# Nanobody design against leucine-rich repeat and death domain-containing protein 1

The target, from Galloanserae: LVCLRELDISHNAVKEMPESIGELEYLVHLIANNNDISQLPKSITSLRNLQHLDLSENRLKSLPAGLHHLHMLKDINFDGNSLSEPLQDLCRGKQLYPILCYLESANERD

The starting nanobody, numbered sequentially along the chain: QVQLAESGGGLVQAGGSLRLSCAASGRTSSLLFMGWFRQAPGKERDFVAGIGWKTGSTYYADSVKGRFTITRDNYKNTLYLQMDSLKPEDTAVYYCKGYAEDEVTGATTEVWGQGTLVTVSS

Backbone model:
Amino acid sequence: LVCLRELDISHNAVKEMPESIGELEYLVHLIANNNDISQLPKSITSLRNLQHLDLSENRLKSLPAGLHHLHMLKDINFDGNSLSEPLQDLCRGKQLYPILCYLESANERD
Amino acid sequence: QVQLAESGGGLVQAGGSLRLSCAASGRTSSLLFMGWFRQAPGKERDFVAGIGWKTGSTYYADSVKGRFTITRDNYKNTLYLQMDSLKPEDTAVYYCKGYAEDEVTGATTEVWGQGTLVTVSS
């Protein structure tokens, strides 16, 4: 399981992503759109090979600031969540670098 | 590799203006996004403004909207920050930051300038 490169749990009723997700060190694609996830585990920032992260259409209220350290990211999608403004508006479309810059800012620190 | 050099910092009275420049050199074709951060004394670093290097799309922190304008000159590979209506709370070291793609690994590399001090006196 730790060699897994792709995980697709989209269109389910998942409420929590476990901290053990961070053990999937080789994960490249994490597709979790259309669930009931309200927060991400901090261990998600250990996924150093992650390139594609889709958490659209969930119930996220915040994002882990450490996401800005994931240097392999190419696409992130957090549209359709419950993030406070201006972050939720910034997440429309795939605006990777503005989101990472926002997360690096002190105003977004967990 | 990309290298960044800032200039244009200085002392200005409240209500005044300054223009910061950030010259990019090296493998500038790899740039994807450039922006400005600032760090006030005793504070953590904050995002100020950014621009998609290929798209031209601009983004601003709420605290500077309407007062600061980010632009680029793709011929000179230079990023600018026009700062108008400056306030004492804008006093900080301003850093230029670039995001560039490493074509071999595919990773995004982050490049920082050395910083330029802006002091706004009351």

All structures and binding effects here come from computation rather than measurement.

## L32→F, F33→L and T108→M

Problem: The binder's L32 rests on target Y97, F33 covers target Y97, P98 and C101, and T108 hydrogen-bonds to target Y97 and, backbone to backbone, H71. How does a variant with L32→F, F33→L and T108→M fare?

Solution: The calculation strongly disfavors it and finds no reliable binding position. No swap can be singled out, and the starting design remains the current lead.

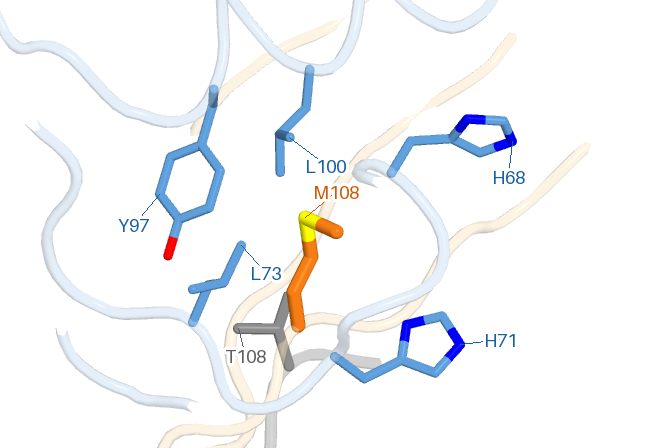
T108→M near target H71 and Y97, with the old side chain gray, the new one orange and target residues blue. These views use one predicted model apiece and draw its polar contacts as dashes; the text goes by what most predictions agree on, which may be fewer bonds.

## Y99→W, T108→Q and E110→K

Problem: The binder's Y99 lies against target Y97 and C101, T108 bonds to target H71 and Y97, and E110 sits near the like-charged target E104. What follows from Y99→W, T108→Q and E110→K?

Solution: They are predicted to diminish binding. W99 keeps the old contacts, Q108 bonds to the target's L73 backbone but no longer to Y97, and K110 bonds to the target's H68 backbone. The lost bond may outweigh these gains, though no swap is isolated.

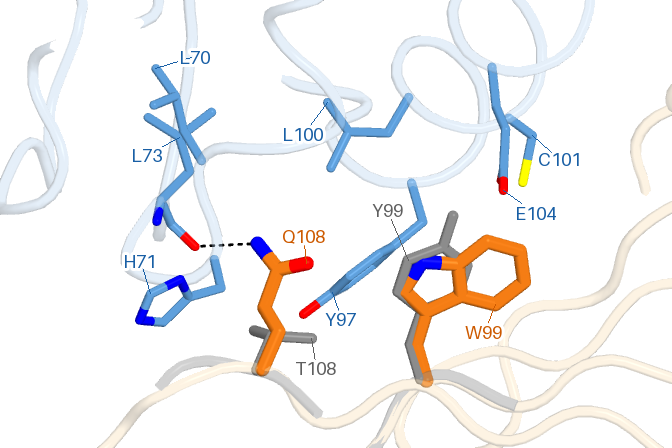
T108→Q and Y99→W near target H71, L73, Y97 and C101.

## F33→Y

Problem: The binder's F33, in CDR1, covers target Y97, P98 and C101. What does F33→Y do by adding a hydroxyl?

Solution: The variant is disfavored by the calculation. Y33 keeps those contacts, but binder Y59 stops packing against target Q95. The hydroxyl may fit this largely nonpolar patch poorly and disturb its neighbors.

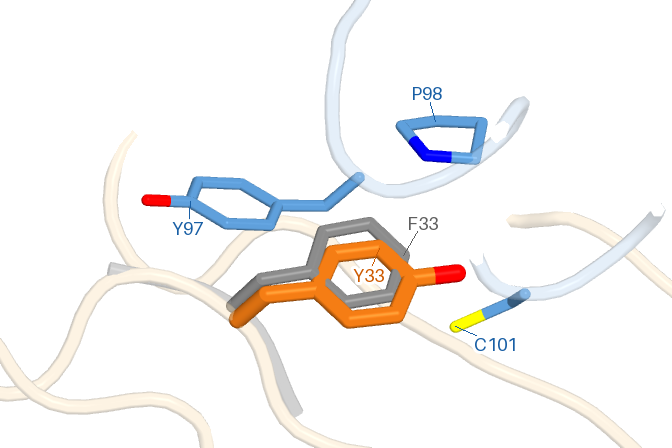
F33→Y beside target Y97, P98 and C101.

## F33→V

Problem: F33→V puts a small, branched side chain where the binder's ring meets target Y97, P98 and C101. What happens?

Solution: Predicted binding diminishes sharply, and no trustworthy complex emerges. Valine is probably too short to span the patch.

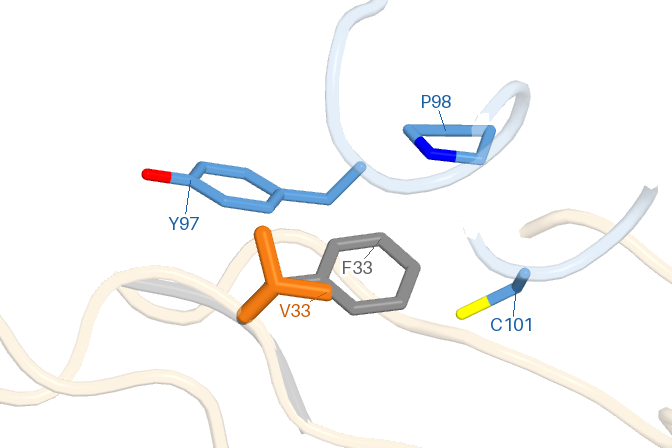
F33→V overlaid on the earlier pose, with target Y97, P98 and C101.

## L32→P, Y59→H and E110→L

Problem: The binder's L32 touches target Y97, Y59 lies on target Q95 and P98 and hydrogen-bonds to Q95, and E110 is near target E104. How do L32→P, Y59→H and E110→L compare?

Solution: The calculation heavily disfavors them and cannot place the binder reliably. Proline might distort CDR1, but its effect cannot be separated from the others.

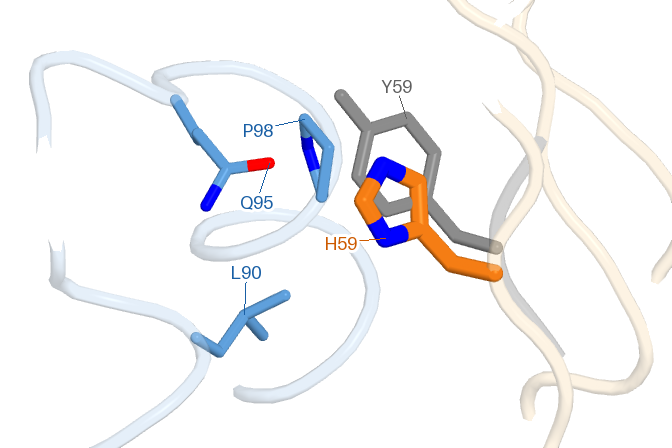
Y59→H overlaid on the earlier pose, with target L90, Q95 and P98.

## F33→S

Problem: F33→S offers a small polar group in place of the binder's ring on target Y97, P98 and C101. What is the effect?

Solution: The swap is predicted to diminish binding greatly, leaving the binding position uncertain. Serine likely supplies too little nonpolar surface.

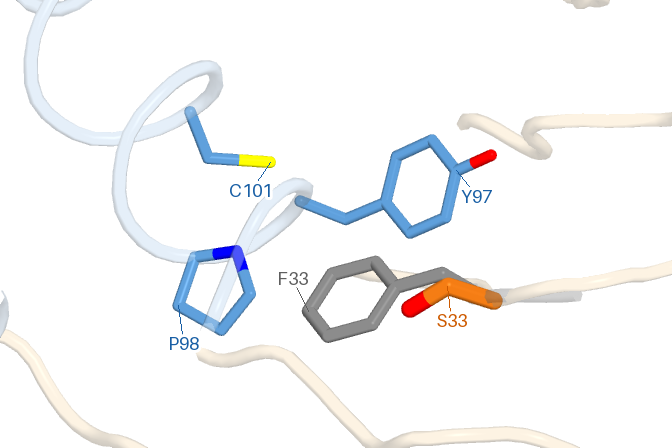
F33→S overlaid on the earlier pose, with target Y97, P98 and C101.

## G52→E

Problem: The binder's G52, in CDR2, has no lasting contact with the target. What comes of G52→E?

Solution: It is predicted to boost binding, and this variant becomes the current lead. E52 only grazes target Y97 and P98, so contacts hardly explain the gain. Replacing a flexible glycine may steady the loop.

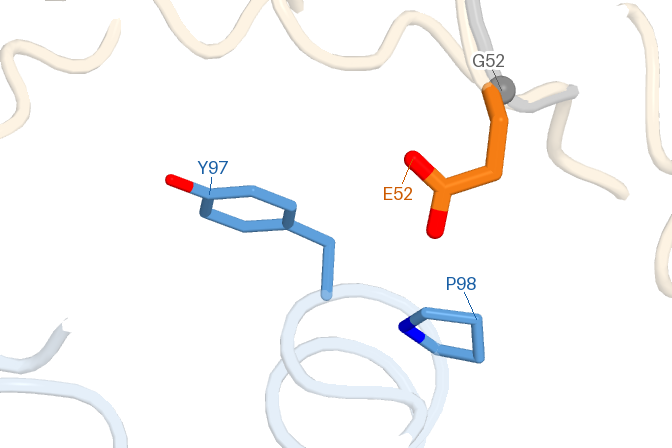
G52→E near target Y97 and P98.

## Y59→H, Y99→L and T108→Y

Problem: In the current lead, binder Y59 rests on target Q95 and P98, Y99 on target Y97 and C101, and T108 bonds to target H71 and Y97. Where do Y59→H, Y99→L and T108→Y take it?

Solution: This variant is strongly disfavored by the calculation. H59 adds a hydrogen bond to target Q95, and Y108 reaches target H68 and L100. However, L99 loses target C101 and Y108 loses target Y97, suggesting that new contacts do not make up for these central ones.

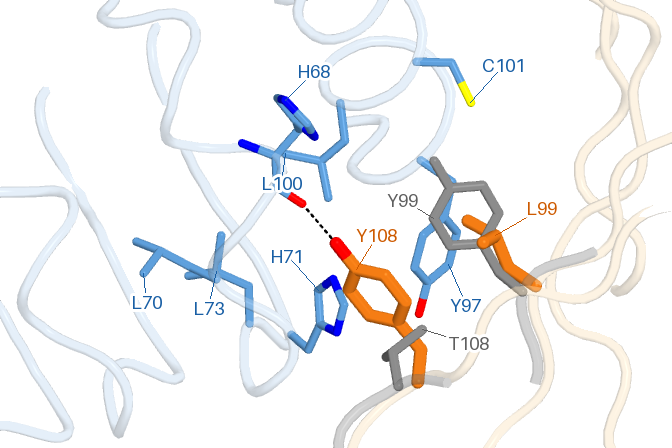
T108→Y and Y99→L near target H68, H71, Y97, L100 and C101.

## L32→R, E52→K and Y59→P

Problem: The binder's L32 touches target Y97, E52 brushes target Y97 and P98, and Y59 covers target Q95 and P98. What do L32→R, E52→K and Y59→P do?

Solution: Together they are predicted to diminish binding severely, with no dependable pose. Positive charges near a nonpolar patch, or proline in a strand, could be responsible.

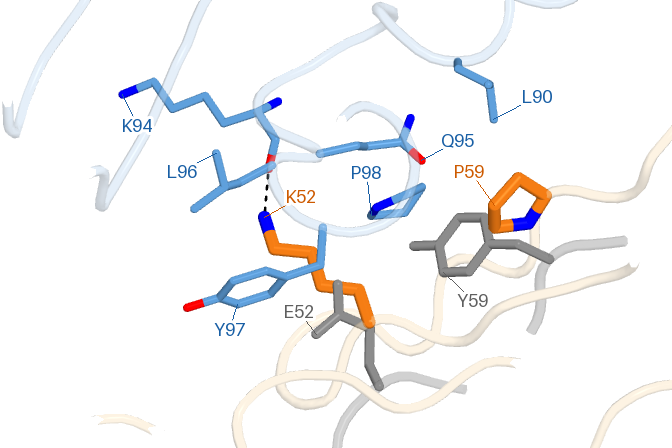
Y59→P and E52→K near target Q95, Y97 and P98.

## A107→S

Problem: The binder's A107, in CDR3, skims target H71, M72 and K74. How does A107→S fare?

Solution: Predicted binding is essentially unchanged, so the current lead stays. S107 settles against target H71, but its hydroxyl gains no hydrogen bond with the target, which may explain the indifference.

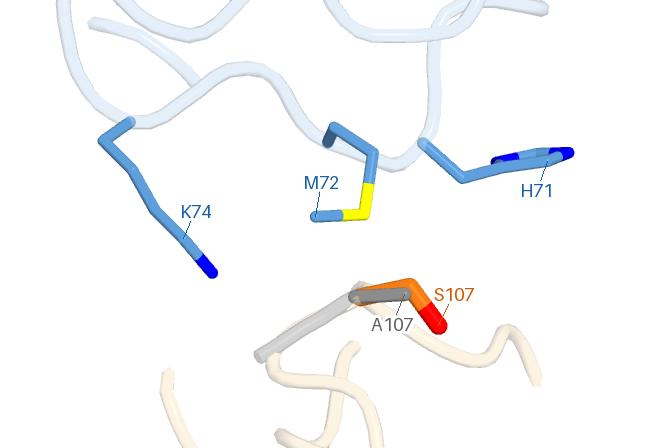
A107→S beside target H71, M72 and K74.

## G106→R, T108→N and T109→I

Problem: The binder's G106 bonds through its backbone to target K74, T108 bonds to target H71 and Y97, and T109 has no regular target contact. What results from G106→R, T108→N and T109→I?

Solution: The calculation favors this variant, which becomes the current lead. R106 keeps the backbone bond, I109 stays off the target, and binder Y99 loses target C101. N108 retains the old bonds and adds others to target K74 and the backbones of H71 and L73. Its amide, both donor and acceptor, plausibly suits this loop, though the credit belongs to the swaps as a group.

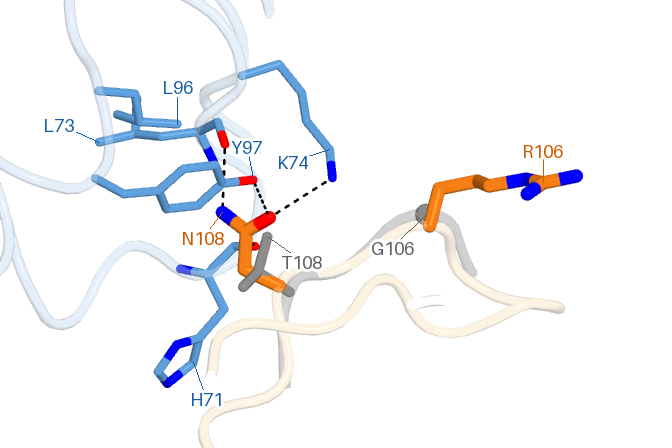
T108→N and G106→R near target H71, L73, K74 and Y97.

## F33→L, A107→Q and N108→D

Problem: The binder's F33 covers target Y97, P98 and C101, A107 skims target H71, M72 and K74, and N108 bonds to target H71, L73, K74 and Y97. What about F33→L, A107→Q and N108→D?

Solution: Predicted binding diminishes steeply, and the binder has no convincing placement. Aspartate lacks asparagine's side-chain donor, but losing the ring at 33 could be enough by itself.

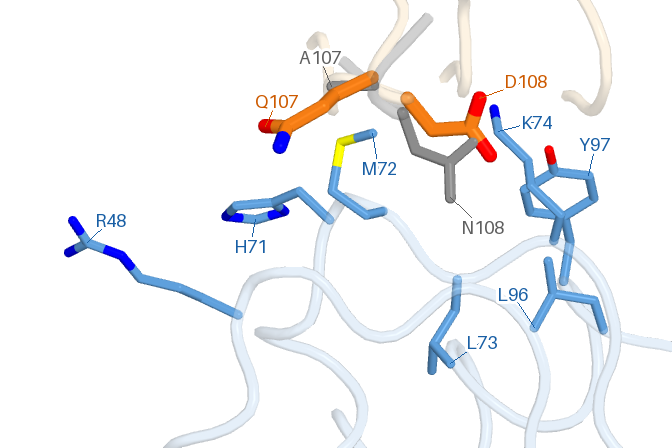
N108→D and A107→Q overlaid on the earlier pose, with target H71, L73, K74 and Y97.

## F33→H

Problem: F33→H sets a smaller, polar ring at the binder's contact with target Y97, P98 and C101. How does it compare?

Solution: It is heavily disfavored by the calculation. H33 touches only target Y97, and binder Y59 loses target Q95. Being a ring is apparently not enough without phenylalanine's size and nonpolar character.

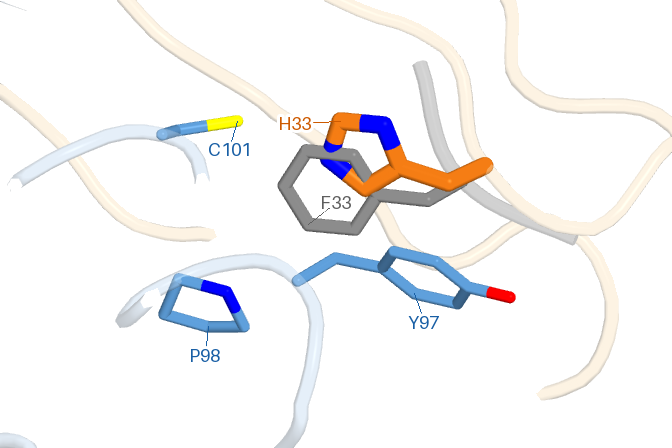
F33→H beside target Y97, P98 and C101.

## L32→S, F33→I and Y59→Q

Problem: The binder's L32, F33 and Y59 together cover target Q95, Y97, P98 and C101. What follows from L32→S, F33→I and Y59→Q?

Solution: The variant is predicted to diminish binding greatly and yields no credible complex. Each swap trims nonpolar surface, so they may share the cost.

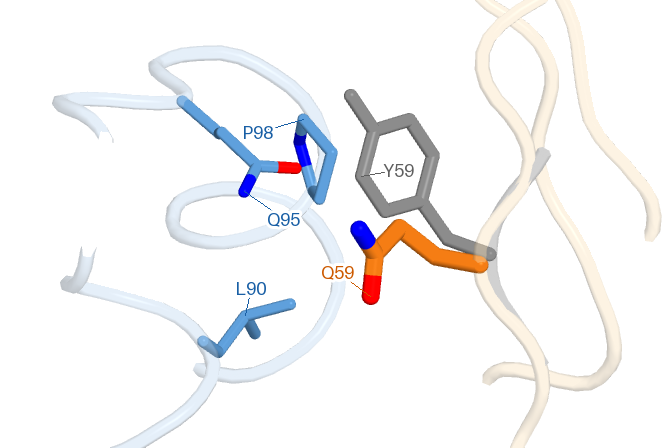
Y59→Q overlaid on the earlier pose, with target L90, Q95 and P98.

## Y99→M

Problem: The binder's Y99 now lies against target Y97 and L100. What does the flexible side chain of Y99→M do there?

Solution: The calculation strongly disfavors it. M99 keeps only target Y97, and binder F33 loses target P98, although binder D46 gains hydrogen bonds to target N107. Tyrosine's broad ring may help seat the whole binder.

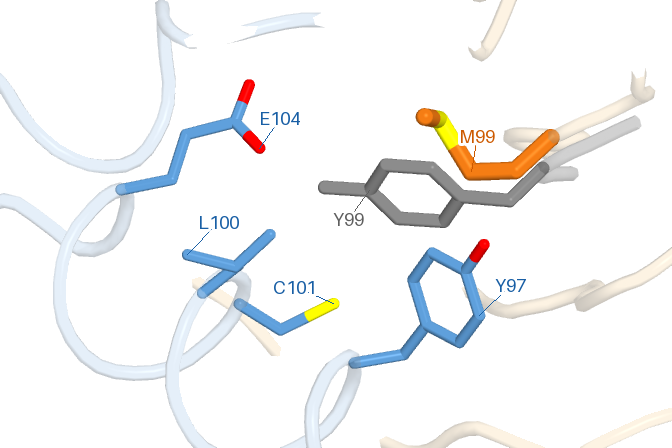
Y99→M near target Y97, L100, C101 and E104.

## L32→I, Y99→F and E110→L

Problem: The binder's L32 touches target Y97, Y99 touches target Y97 and L100, and E110 remains near target E104. How do L32→I, Y99→F and E110→L fare?

Solution: A large drop in binding is predicted, with no reliable pose. The first two swaps are conservative and the last removes a like charge, so the old contacts offer no clear explanation.

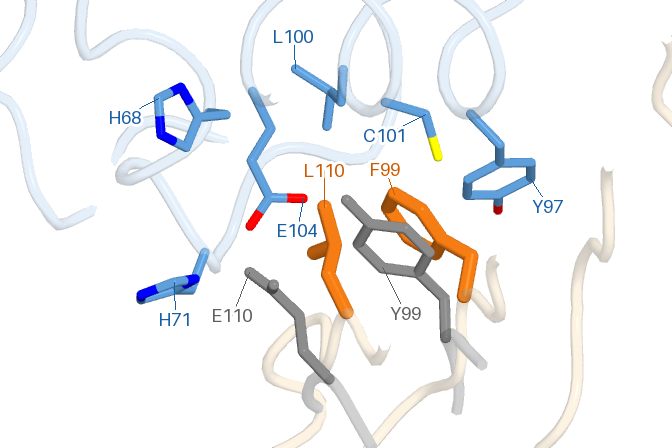
Y99→F and E110→L near target H68, Y97, L100 and E104.

## F33→L

Problem: F33→L, now alone, keeps the binder nonpolar opposite target Y97, P98 and C101. What is the outcome?

Solution: Leucine is sharply disfavored by the calculation, which cannot settle on a pose. The patch seems to need a flat ring, and this swap could account for the earlier variants that carried it.

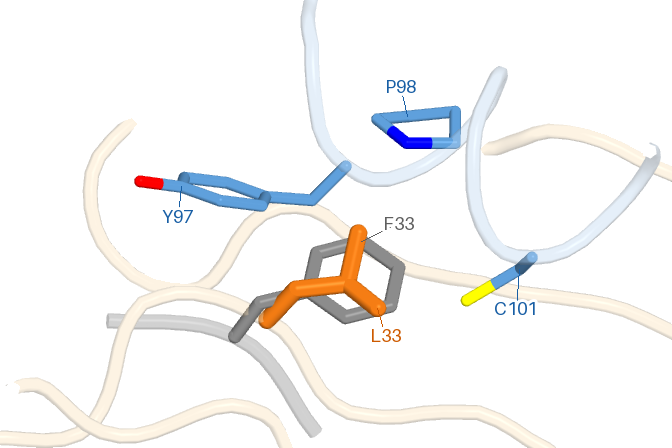
F33→L overlaid on the earlier pose, with target Y97, P98 and C101.

## What the target wants

The best design carries G52→E, G106→R, T108→N and T109→I. It has a confidently modelled interface and is predicted to bind far better than the start.

Its sequence: QVQLAESGGGLVQAGGSLRLSCAASGRTSSLLFMGWFRQAPGKERDFVAGIEWKTGSTYYADSVKGRFTITRDNYKNTLYLQMDSLKPEDTAVYYCKGYAEDEVTRANIEVWGQGTLVTVSS

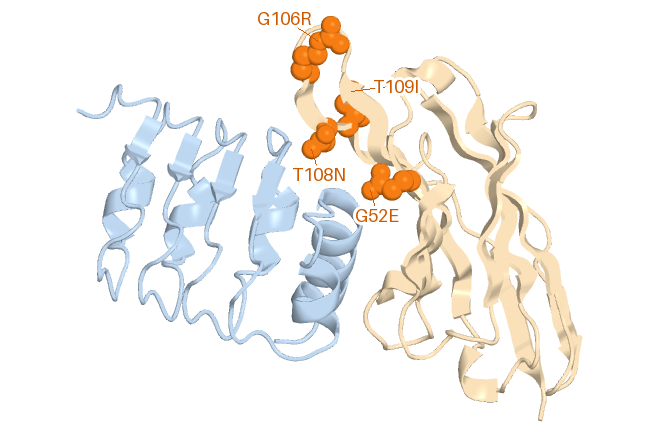
The final complex, with the target pale blue, the binder pale orange and the changed side chains as orange spheres.

The predictions favor nonpolar and aromatic cover over the target's helical patch at Y97, P98, L100 and C101. Binder position 33 wants phenylalanine, and 99 does best with tyrosine. Binder L32 and Y59 extend this cover, though neither was changed alone, and framework F37 and F47 also meet target C101.

At the target's H71–K74 loop, the favored design offers hydrogen bonds from binder N108 and the backbone of R106. It also keeps salt bridges from binder E101, K97 and E44 to target K74, E104 and R109, respectively. Glutamate is favored over glycine at binder position 52, and serine is tolerated at 107.

The predictions argue against smaller, aliphatic or more polar side chains at binder position 33, and against giving up the ring at 99. Nor do they support trading the hydrogen bond to target Y97 for new contacts elsewhere.